# Exploring a minibinder against UPF0225 protein GHA_02128

Target, UPF0225 protein GHA_02128: MPLSPHAACPCGRTTAQGLPVAYADCCARFVEHFDTAPAPDAEHLMRSRYSAFVTENAPYLLATWHPSQRPATLDFEAGAKWLGLQVKAFQATGAATAEVEFVARFRVGGRAVRLHERSRFVHEDGRWFYVDGDQF

Starting binder: RYFFSIKDKKTRKRVYKLIRKIKYYKKKGDIKKARKYLRELKKIYKKYGGMYAYVEYVLIEDYLNQ

Predicted structure:
Amino acid sequence: MPLSPHAACPCGRTTAQGLPVAYADCCARFVEHFDTAPAPDAEHLMRSRYSAFVTENAPYLLATWHPSQRPATLDFEAGAKWLGLQVKAFQATGAATAEVEFVARFRVGGRAVRLHERSRFVHEDGRWFYVDGDQF
Amino acid sequence: RYFFSIKDKKTRKRVYKLIRKIKYYKKKGDIKKARKYLRELKKIYKKYGGMYAYVEYVLIEDYLNQ
């Protein structure tokens, strides 16, 4: 599902003045330029993966999933409409590891749902990868 | 469905079994037993967290609540 480059980035990033950042100036930098522009840290990767869920970008999601936990396939049968993301915390946990705590909201079957997770990320071969997480 | 695509074969087979048990006991009207298996499924979900897995879990929970 394509997203206008001028649309507000699904990840909800704002400028210092509180204005929405456009997708083209935000997550698209990594999602649309995977081979040449890896996300610079776990926080940027997490936001870009959220945007990839919103746009149902299976290739990007699979490529940024650590091989140890990577699913074989992804499908996006109609079920979820993503409503927003709030990054709560971001911290290094080691030289090549980090965690990002976030709340994501979505609607499925007319029901609004809140997911609160602390996701784990590792840096390998010049790239950050999502591994897994703990949910509150 | 994400649970059906989990890389670890043992875990994937357990998820299939749990989903079948949830469906079976819901159809039998034994909601307590169906919810017991849903709680076990939730424990597996916690290990394989993430937005994709959580959407699948919510869909199964919604099925049970219908």

All structures and effects on binding described here are computed, not measured in an experiment.

## Y54T/V58A

What happens when two side chains on the binder's third helix shrink?

Result: Predicted affinity rises, and this variant becomes the working design. Both positions give up contact with target V113 but stay against target F106. T54 also keeps target L115 and adds a hydrogen bond to target Q135, while binder D62 trades its salt bridge with target R111 for contact with target V108. Smaller residues may let the helix settle better, though neither substitution is tested alone.

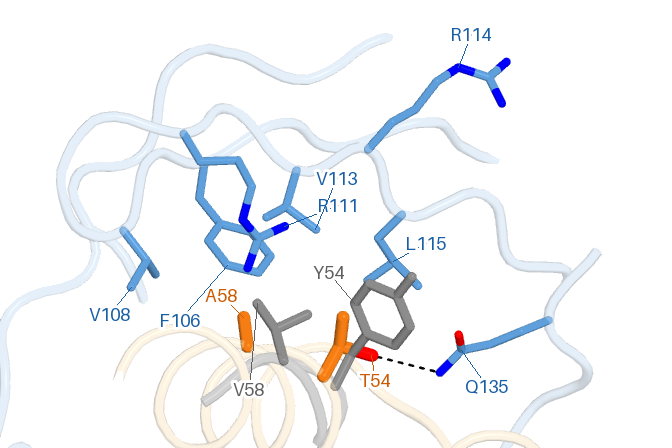
Y54T/V58A near target F106, V113, L115 and Q135, with old side chains in gray, new ones in orange and target residues in blue. Only one of the repeated predictions is pictured each time, with dashes for its possible hydrogen bonds; the text counts only contacts that most of the models share.

## F4S/S5M

How does the binder's N-terminal loop respond to a serine and a methionine?

Result: The pair raises predicted affinity and is carried forward. F4 had no stable partner, whereas S4 hydrogen-bonds to the backbone of target T73. Position 5 moves from target P71 to target W65, an aromatic surface that suits methionine. Binder K7 also switches its hydrogen bond from the backbone of target P67 to that of R70. The loop may be better anchored as a result.

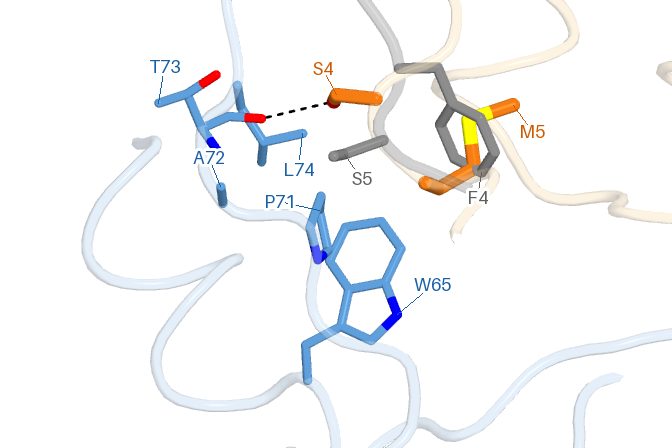
F4S/S5M beside target W65, P71 and T73.

## S4T/G50A

Does an extra methyl group at each of two loop positions matter?

Result: Predicted affinity falls sharply, so the working design stays. T4 preserves the hydrogen bond to target T73. A50 rests against target E117 and Q135 but lacks the backbone hydrogen bond that G50 made with E117. That makes G50A the likelier cause, since glycine allows close approaches and backbone angles that are difficult for alanine.

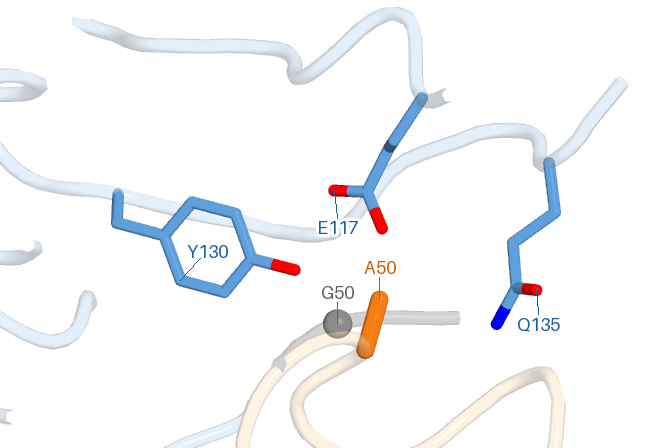
G50A among target E117, Y130 and Q135.

## K46I/Y48N/M51Y

What if tyrosine replaces the binder's M51, alongside two changes in the second helix?

Result: There is a large fall in predicted affinity, and the variant is dropped. M51 sat among target Y50, F53, W82, F102 and L115. Y51 retains F53 and W82 and reaches F106, but loses the rest, suggesting that a rigid ring fits this pocket less well than a flexible chain. I46 gains a backbone hydrogen bond with target Q135, and position 48 still only brushes target G133. Binder S4 and G50 lose their hydrogen bonds.

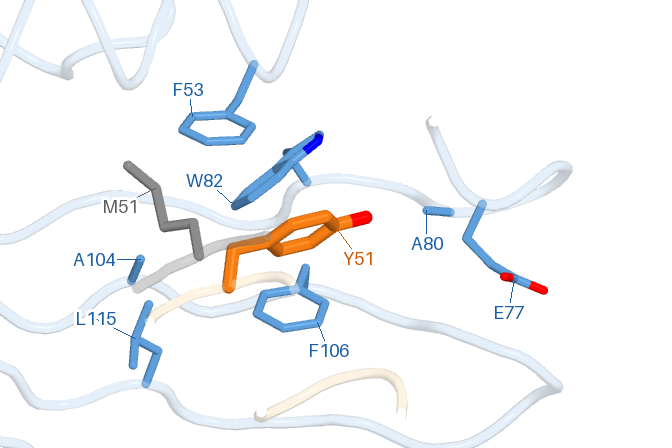
M51Y with target F53, W82, F106 and L115.

## S4N/K46W

How do asparagine at position 4 and tryptophan at 46 compare with serine and lysine?

Result: Predicted affinity falls, and neither is kept. N4 still hydrogen-bonds to target T73, though no longer to its backbone, and W46 lies against target Q135 as the lysine did. Binder A58 even gains contact with target V108. These modest shifts offer no clear explanation.

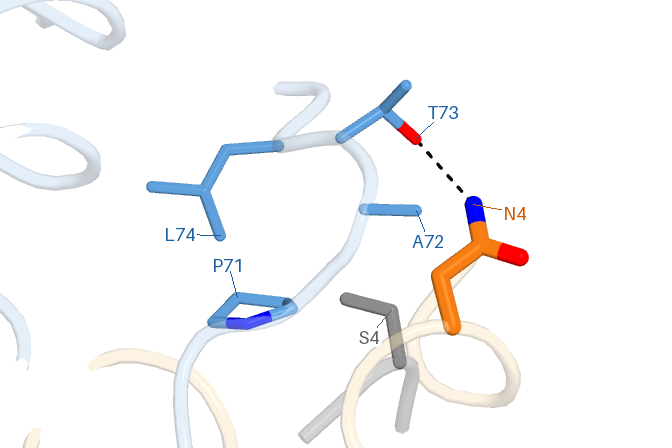
S4N beside target A72, T73 and L74.

## M51L/V55E

What comes of pairing leucine at 51 with glutamate at 55?

Result: Predicted affinity falls steeply, and the binder can no longer be placed reliably, so the variant is set aside. In the working design, V55 touches target W82 and F106, where a carboxylate would probably lose water without finding a compensating charge. Branched leucine may also fit methionine's pocket poorly. The two effects cannot be separated.

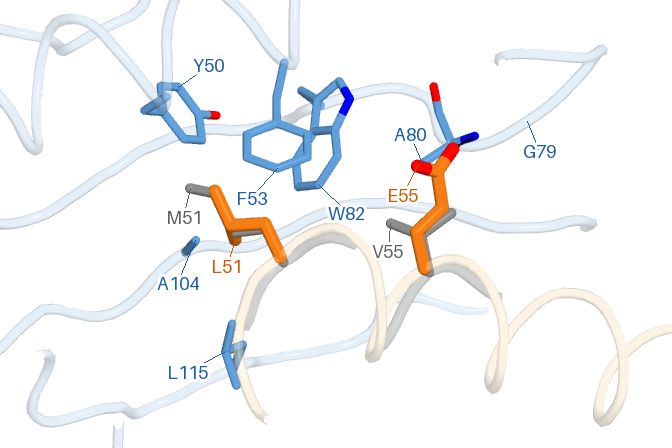
M51L/V55E with target Y50, F53, W82 and L115.

## R1Y/V55D

What about the shorter aspartate at 55, with tyrosine at the N-terminus?

Result: Again predicted affinity falls a long way, with no dependable binding geometry, and the working design stands. R1 only grazed target D75, so the replacement of V55 is the stronger suspect. Together with V55E, this suggests that negative charge is unwelcome beside target W82 and F106.

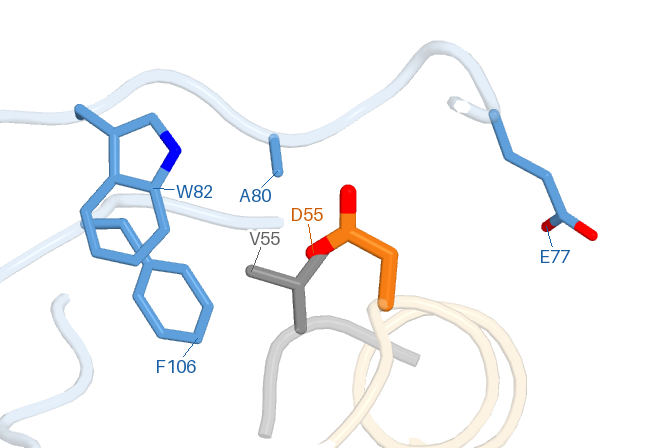
V55D overlaid on the earlier design's pose, near target E77, W82 and F106.

## G50A/E61L

How does alanine at 50 fare when its companion is leucine at 61?

Result: The variant is discarded after a large fall in predicted affinity. A50 again lacks the backbone hydrogen bond to target E117, and now makes only faint contacts. L61 lies against target R111 but cannot form glutamate's salt bridge. Both losses could matter, although two large declines sharing G50A point toward a need for glycine.

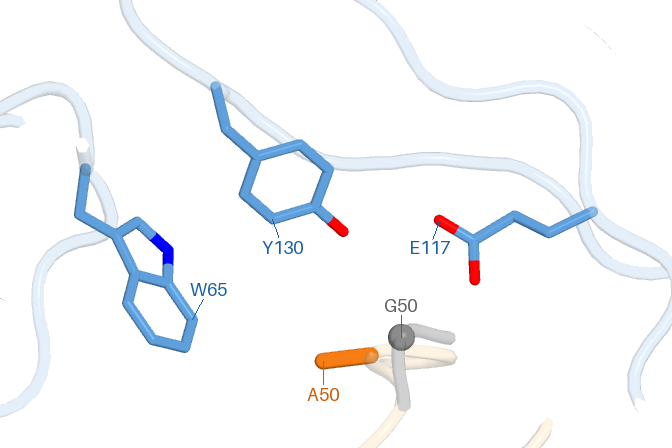
G50A near target W65, E117 and Y130.

## M5A/K33R/T54W

What follows from a small residue at 5, arginine at 33 and a bulky ring at 54?

Result: Predicted affinity falls, leaving the working design unchanged. W54 touches target F106 and L115 just as threonine did, but loses the hydrogen bond to target Q135. A5 touches target P71 instead of W65, and binder K7 returns from target R70 to P67. Position 33 has no lasting contact either way. The variant thus undoes several features of the earlier gains, which may explain the decline.

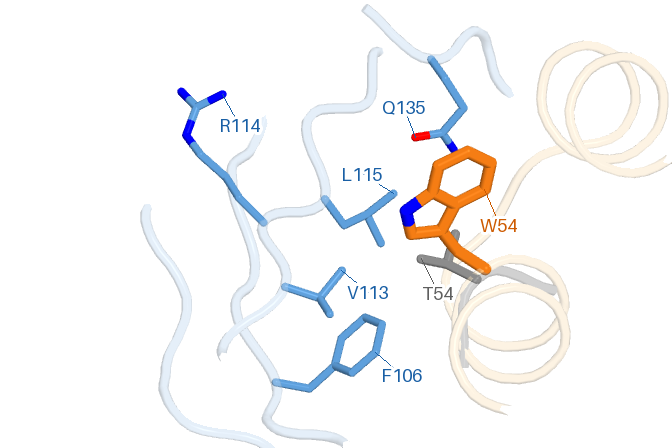
T54W beside target F106, L115 and Q135.

## K46R/Y52G/A58I

What is the effect of removing the side chain at 52 while enlarging those at 46 and 58?

Result: Predicted affinity falls heavily, and none of the three is retained. Y52 lay against target F53, L74 and D75 and hydrogen-bonded to the D75 backbone. Glycine leaves only a trace of contact with F53, and tends to destabilize helices too. R46 finds the backbone of target F136, and I58 shifts from target F106 to V108 and V113. Losing the tyrosine is the most plausible cause.

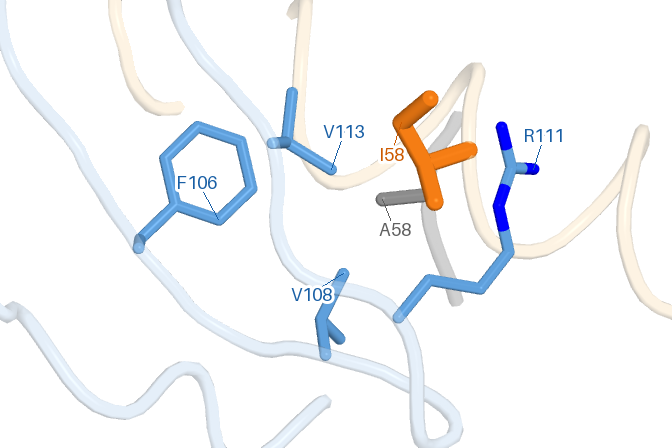
A58I with target F106, V108 and V113.

## K10E/R35K/V55Y

How does tyrosine do at 55, accompanied by two swaps of charged residues?

Result: Predicted affinity rises, giving a new working design. Valine touched target W82 and F106. Tyrosine leaves W82 but spreads across target G79, A80, F106 and V108, and hydrogen-bonds to the G79 backbone. Its ring can cover nonpolar surface while its uncharged hydroxyl meets a polar partner. Binder G50 also gains a hydrogen bond to target Y130, M51 reaches target A104, and S4 shifts to target A72. Positions 10 and 35 make no persistent contacts, so V55Y is the probable, though not isolated, contributor.

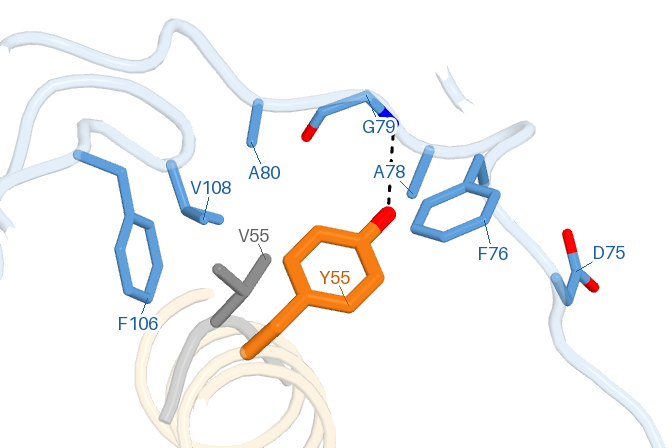
V55Y among target G79, A80, F106 and V108.

## K46Q/M51N/Y52R

Can polar residues stand in for the binder's M51 and Y52, with glutamine at 46?

Result: Predicted affinity falls drastically, no trustworthy complex emerges, and the variant is abandoned. K46 touched target Q135, while M51 and Y52 together covered a hydrophobic area that includes target F53, L74, F76, W82 and F102. Asparagine and arginine are probably too polar to take over that role.

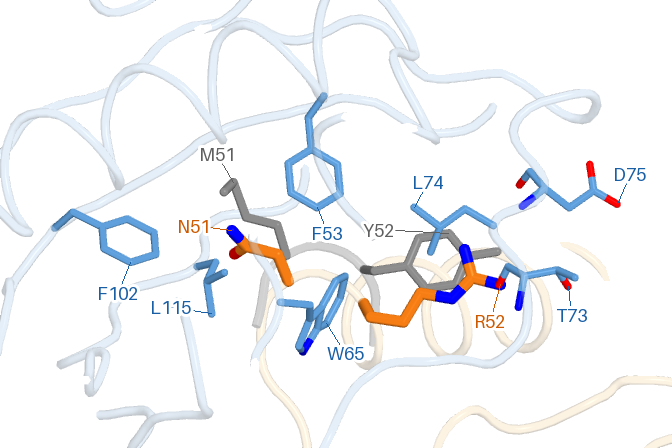
M51N/Y52R overlaid on the earlier design's pose, with target F53, L74, F102 and L115.

## R1S/G49A

What does alanine do at the binder's G49, combined with serine at the N-terminus?

Result: Predicted affinity falls, so both original residues stay. Position 1 goes from no regular contact to skimming target D75. A49 makes firmer contact than glycine did, meeting target E117, D134 and Q135, but neighboring binder G50 loses its hydrogen bond to target Y130. The methyl group may nudge the loop out of position.

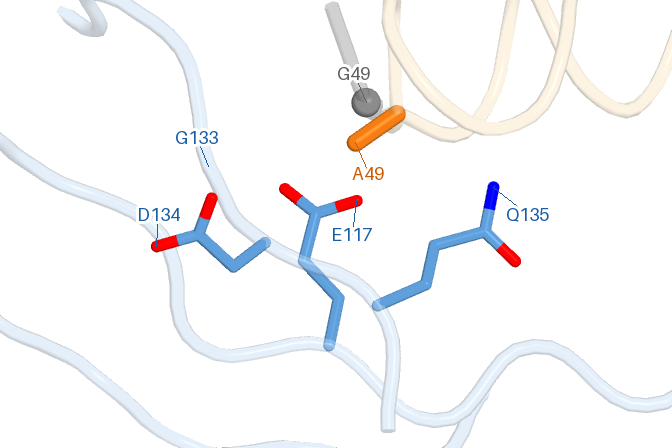
G49A near target E117, D134 and Q135.

## Y48H/Y55S

What changes when two binder tyrosines become histidine and serine?

Result: A steep fall in predicted affinity rules this variant out. Y48 had only glancing contacts, and H48 retains just the one with target G133. S55 keeps target F106 but loses G79, A80, V108 and the hydrogen bond to G79. Serine's hydroxyl apparently cannot replace the reach and surface of tyrosine. Binder S4 and G50 also lose hydrogen bonds, to target A72 and Y130 respectively.

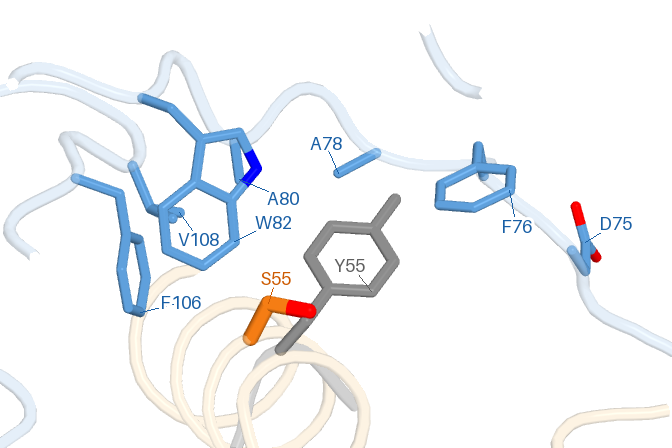
Y55S with target A80, F106 and V108.

## Y45F/G49A

How does alanine at 49 behave alongside removal of the hydroxyl at 45?

Result: Here too predicted affinity falls, and the working design is kept. Position 45 only brushes target Q135 with either ring, while A49 now sits against target G133. Binder G50 again loses its bond to target Y130, T54 loses its bond to Q135, and Y52 leaves target W65. Both G49A variants therefore suggest a preference for glycine.

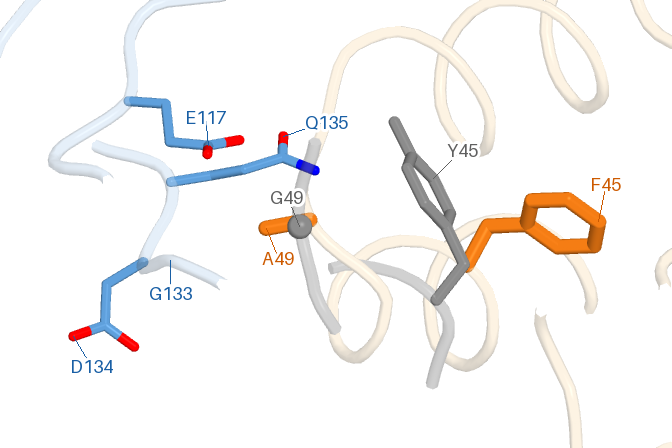
Y45F/G49A beside target G133 and Q135.

## R1S/K9P

Do serine at 1 and proline at 9, both away from the contact surface, make a difference?

Result: Predicted affinity falls, and the pair is not adopted. Neither position holds onto the target before or after, yet binder G50 loses its bond to target Y130 and Y52 loses target W65. Proline might disturb the first helix, but R1S also appeared in an earlier decline, and direct contacts do not settle the cause.

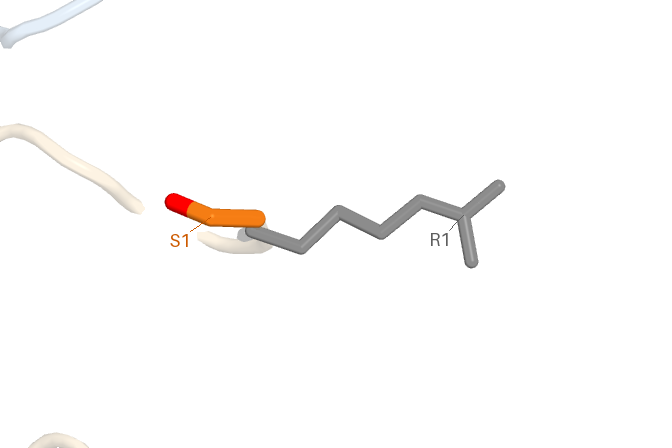
R1S, with no target residue close enough to draw.

## K7N/D62H

What happens with asparagine at 7 and histidine at 62?

Result: The variant lowers predicted affinity and is not carried forward. K7 lay along target Q69 and hydrogen-bonded to the backbone of target R70, whereas the shorter N7 bonds to the backbone of target S68. H62 touches target V108 as aspartate did, and binder Y52 loses target W65. Lysine's reach may matter here.

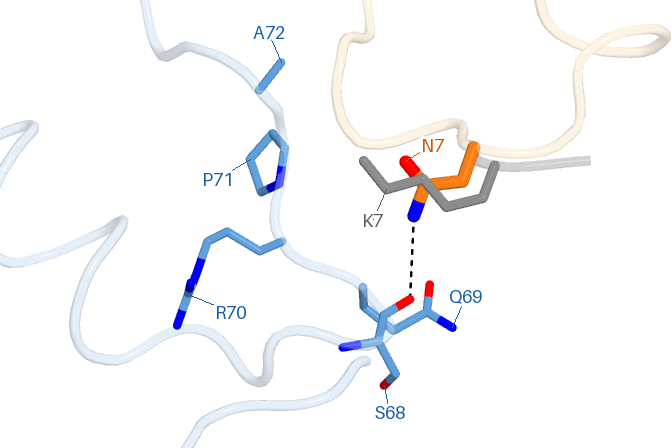
K7N beside target S68, Q69 and R70.

## What this target wants

The best design overall is the K10E/R35K/V55Y variant, which also carries Y54T/V58A and F4S/S5M. Its predicted affinity is far above that of the starting binder, and its interface is modelled with confidence.

Final binder: RYFSMIKDKETRKRVYKLIRKIKYYKKKGDIKKAKKYLRELKKIYKKYGGMYATYEYALIEDYLNQ

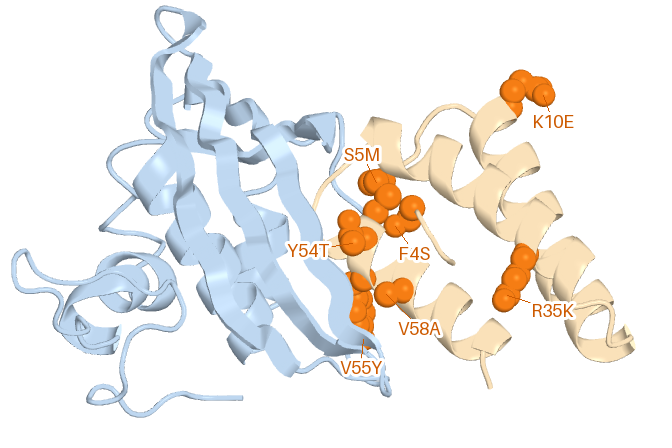
The final complex, with the target in pale blue, the binder in pale orange and side chains that differ from the start as orange spheres.

The predictions favor a hydrophobic core on the binder's third helix. Flexible M51 fills the pocket formed by target Y50, F53, W82, F102, A104 and L115. Y52 and Y55 each combine a broad ring with a hydrogen bond to the target backbone, at D75 and G79 respectively. Small residues suit 54 and 58 beside target F106, with T54 also bonding to target Q135.

Around that core, the predictions favor glycine at binder positions 49 and 50, where the G50 backbone bonds to target E117 and Y130. In the N-terminal loop they favor small polar S4, nonpolar M5 and long K7 along the target's Q69 to A72 stretch.

They disfavor acids or serine at 55, replacing M51 or Y52, bulk at 54 or 58, alanine at either loop glycine, and proline at 9. Because every variant combines substitutions, these preferences remain inferences, strongest where different variants agree.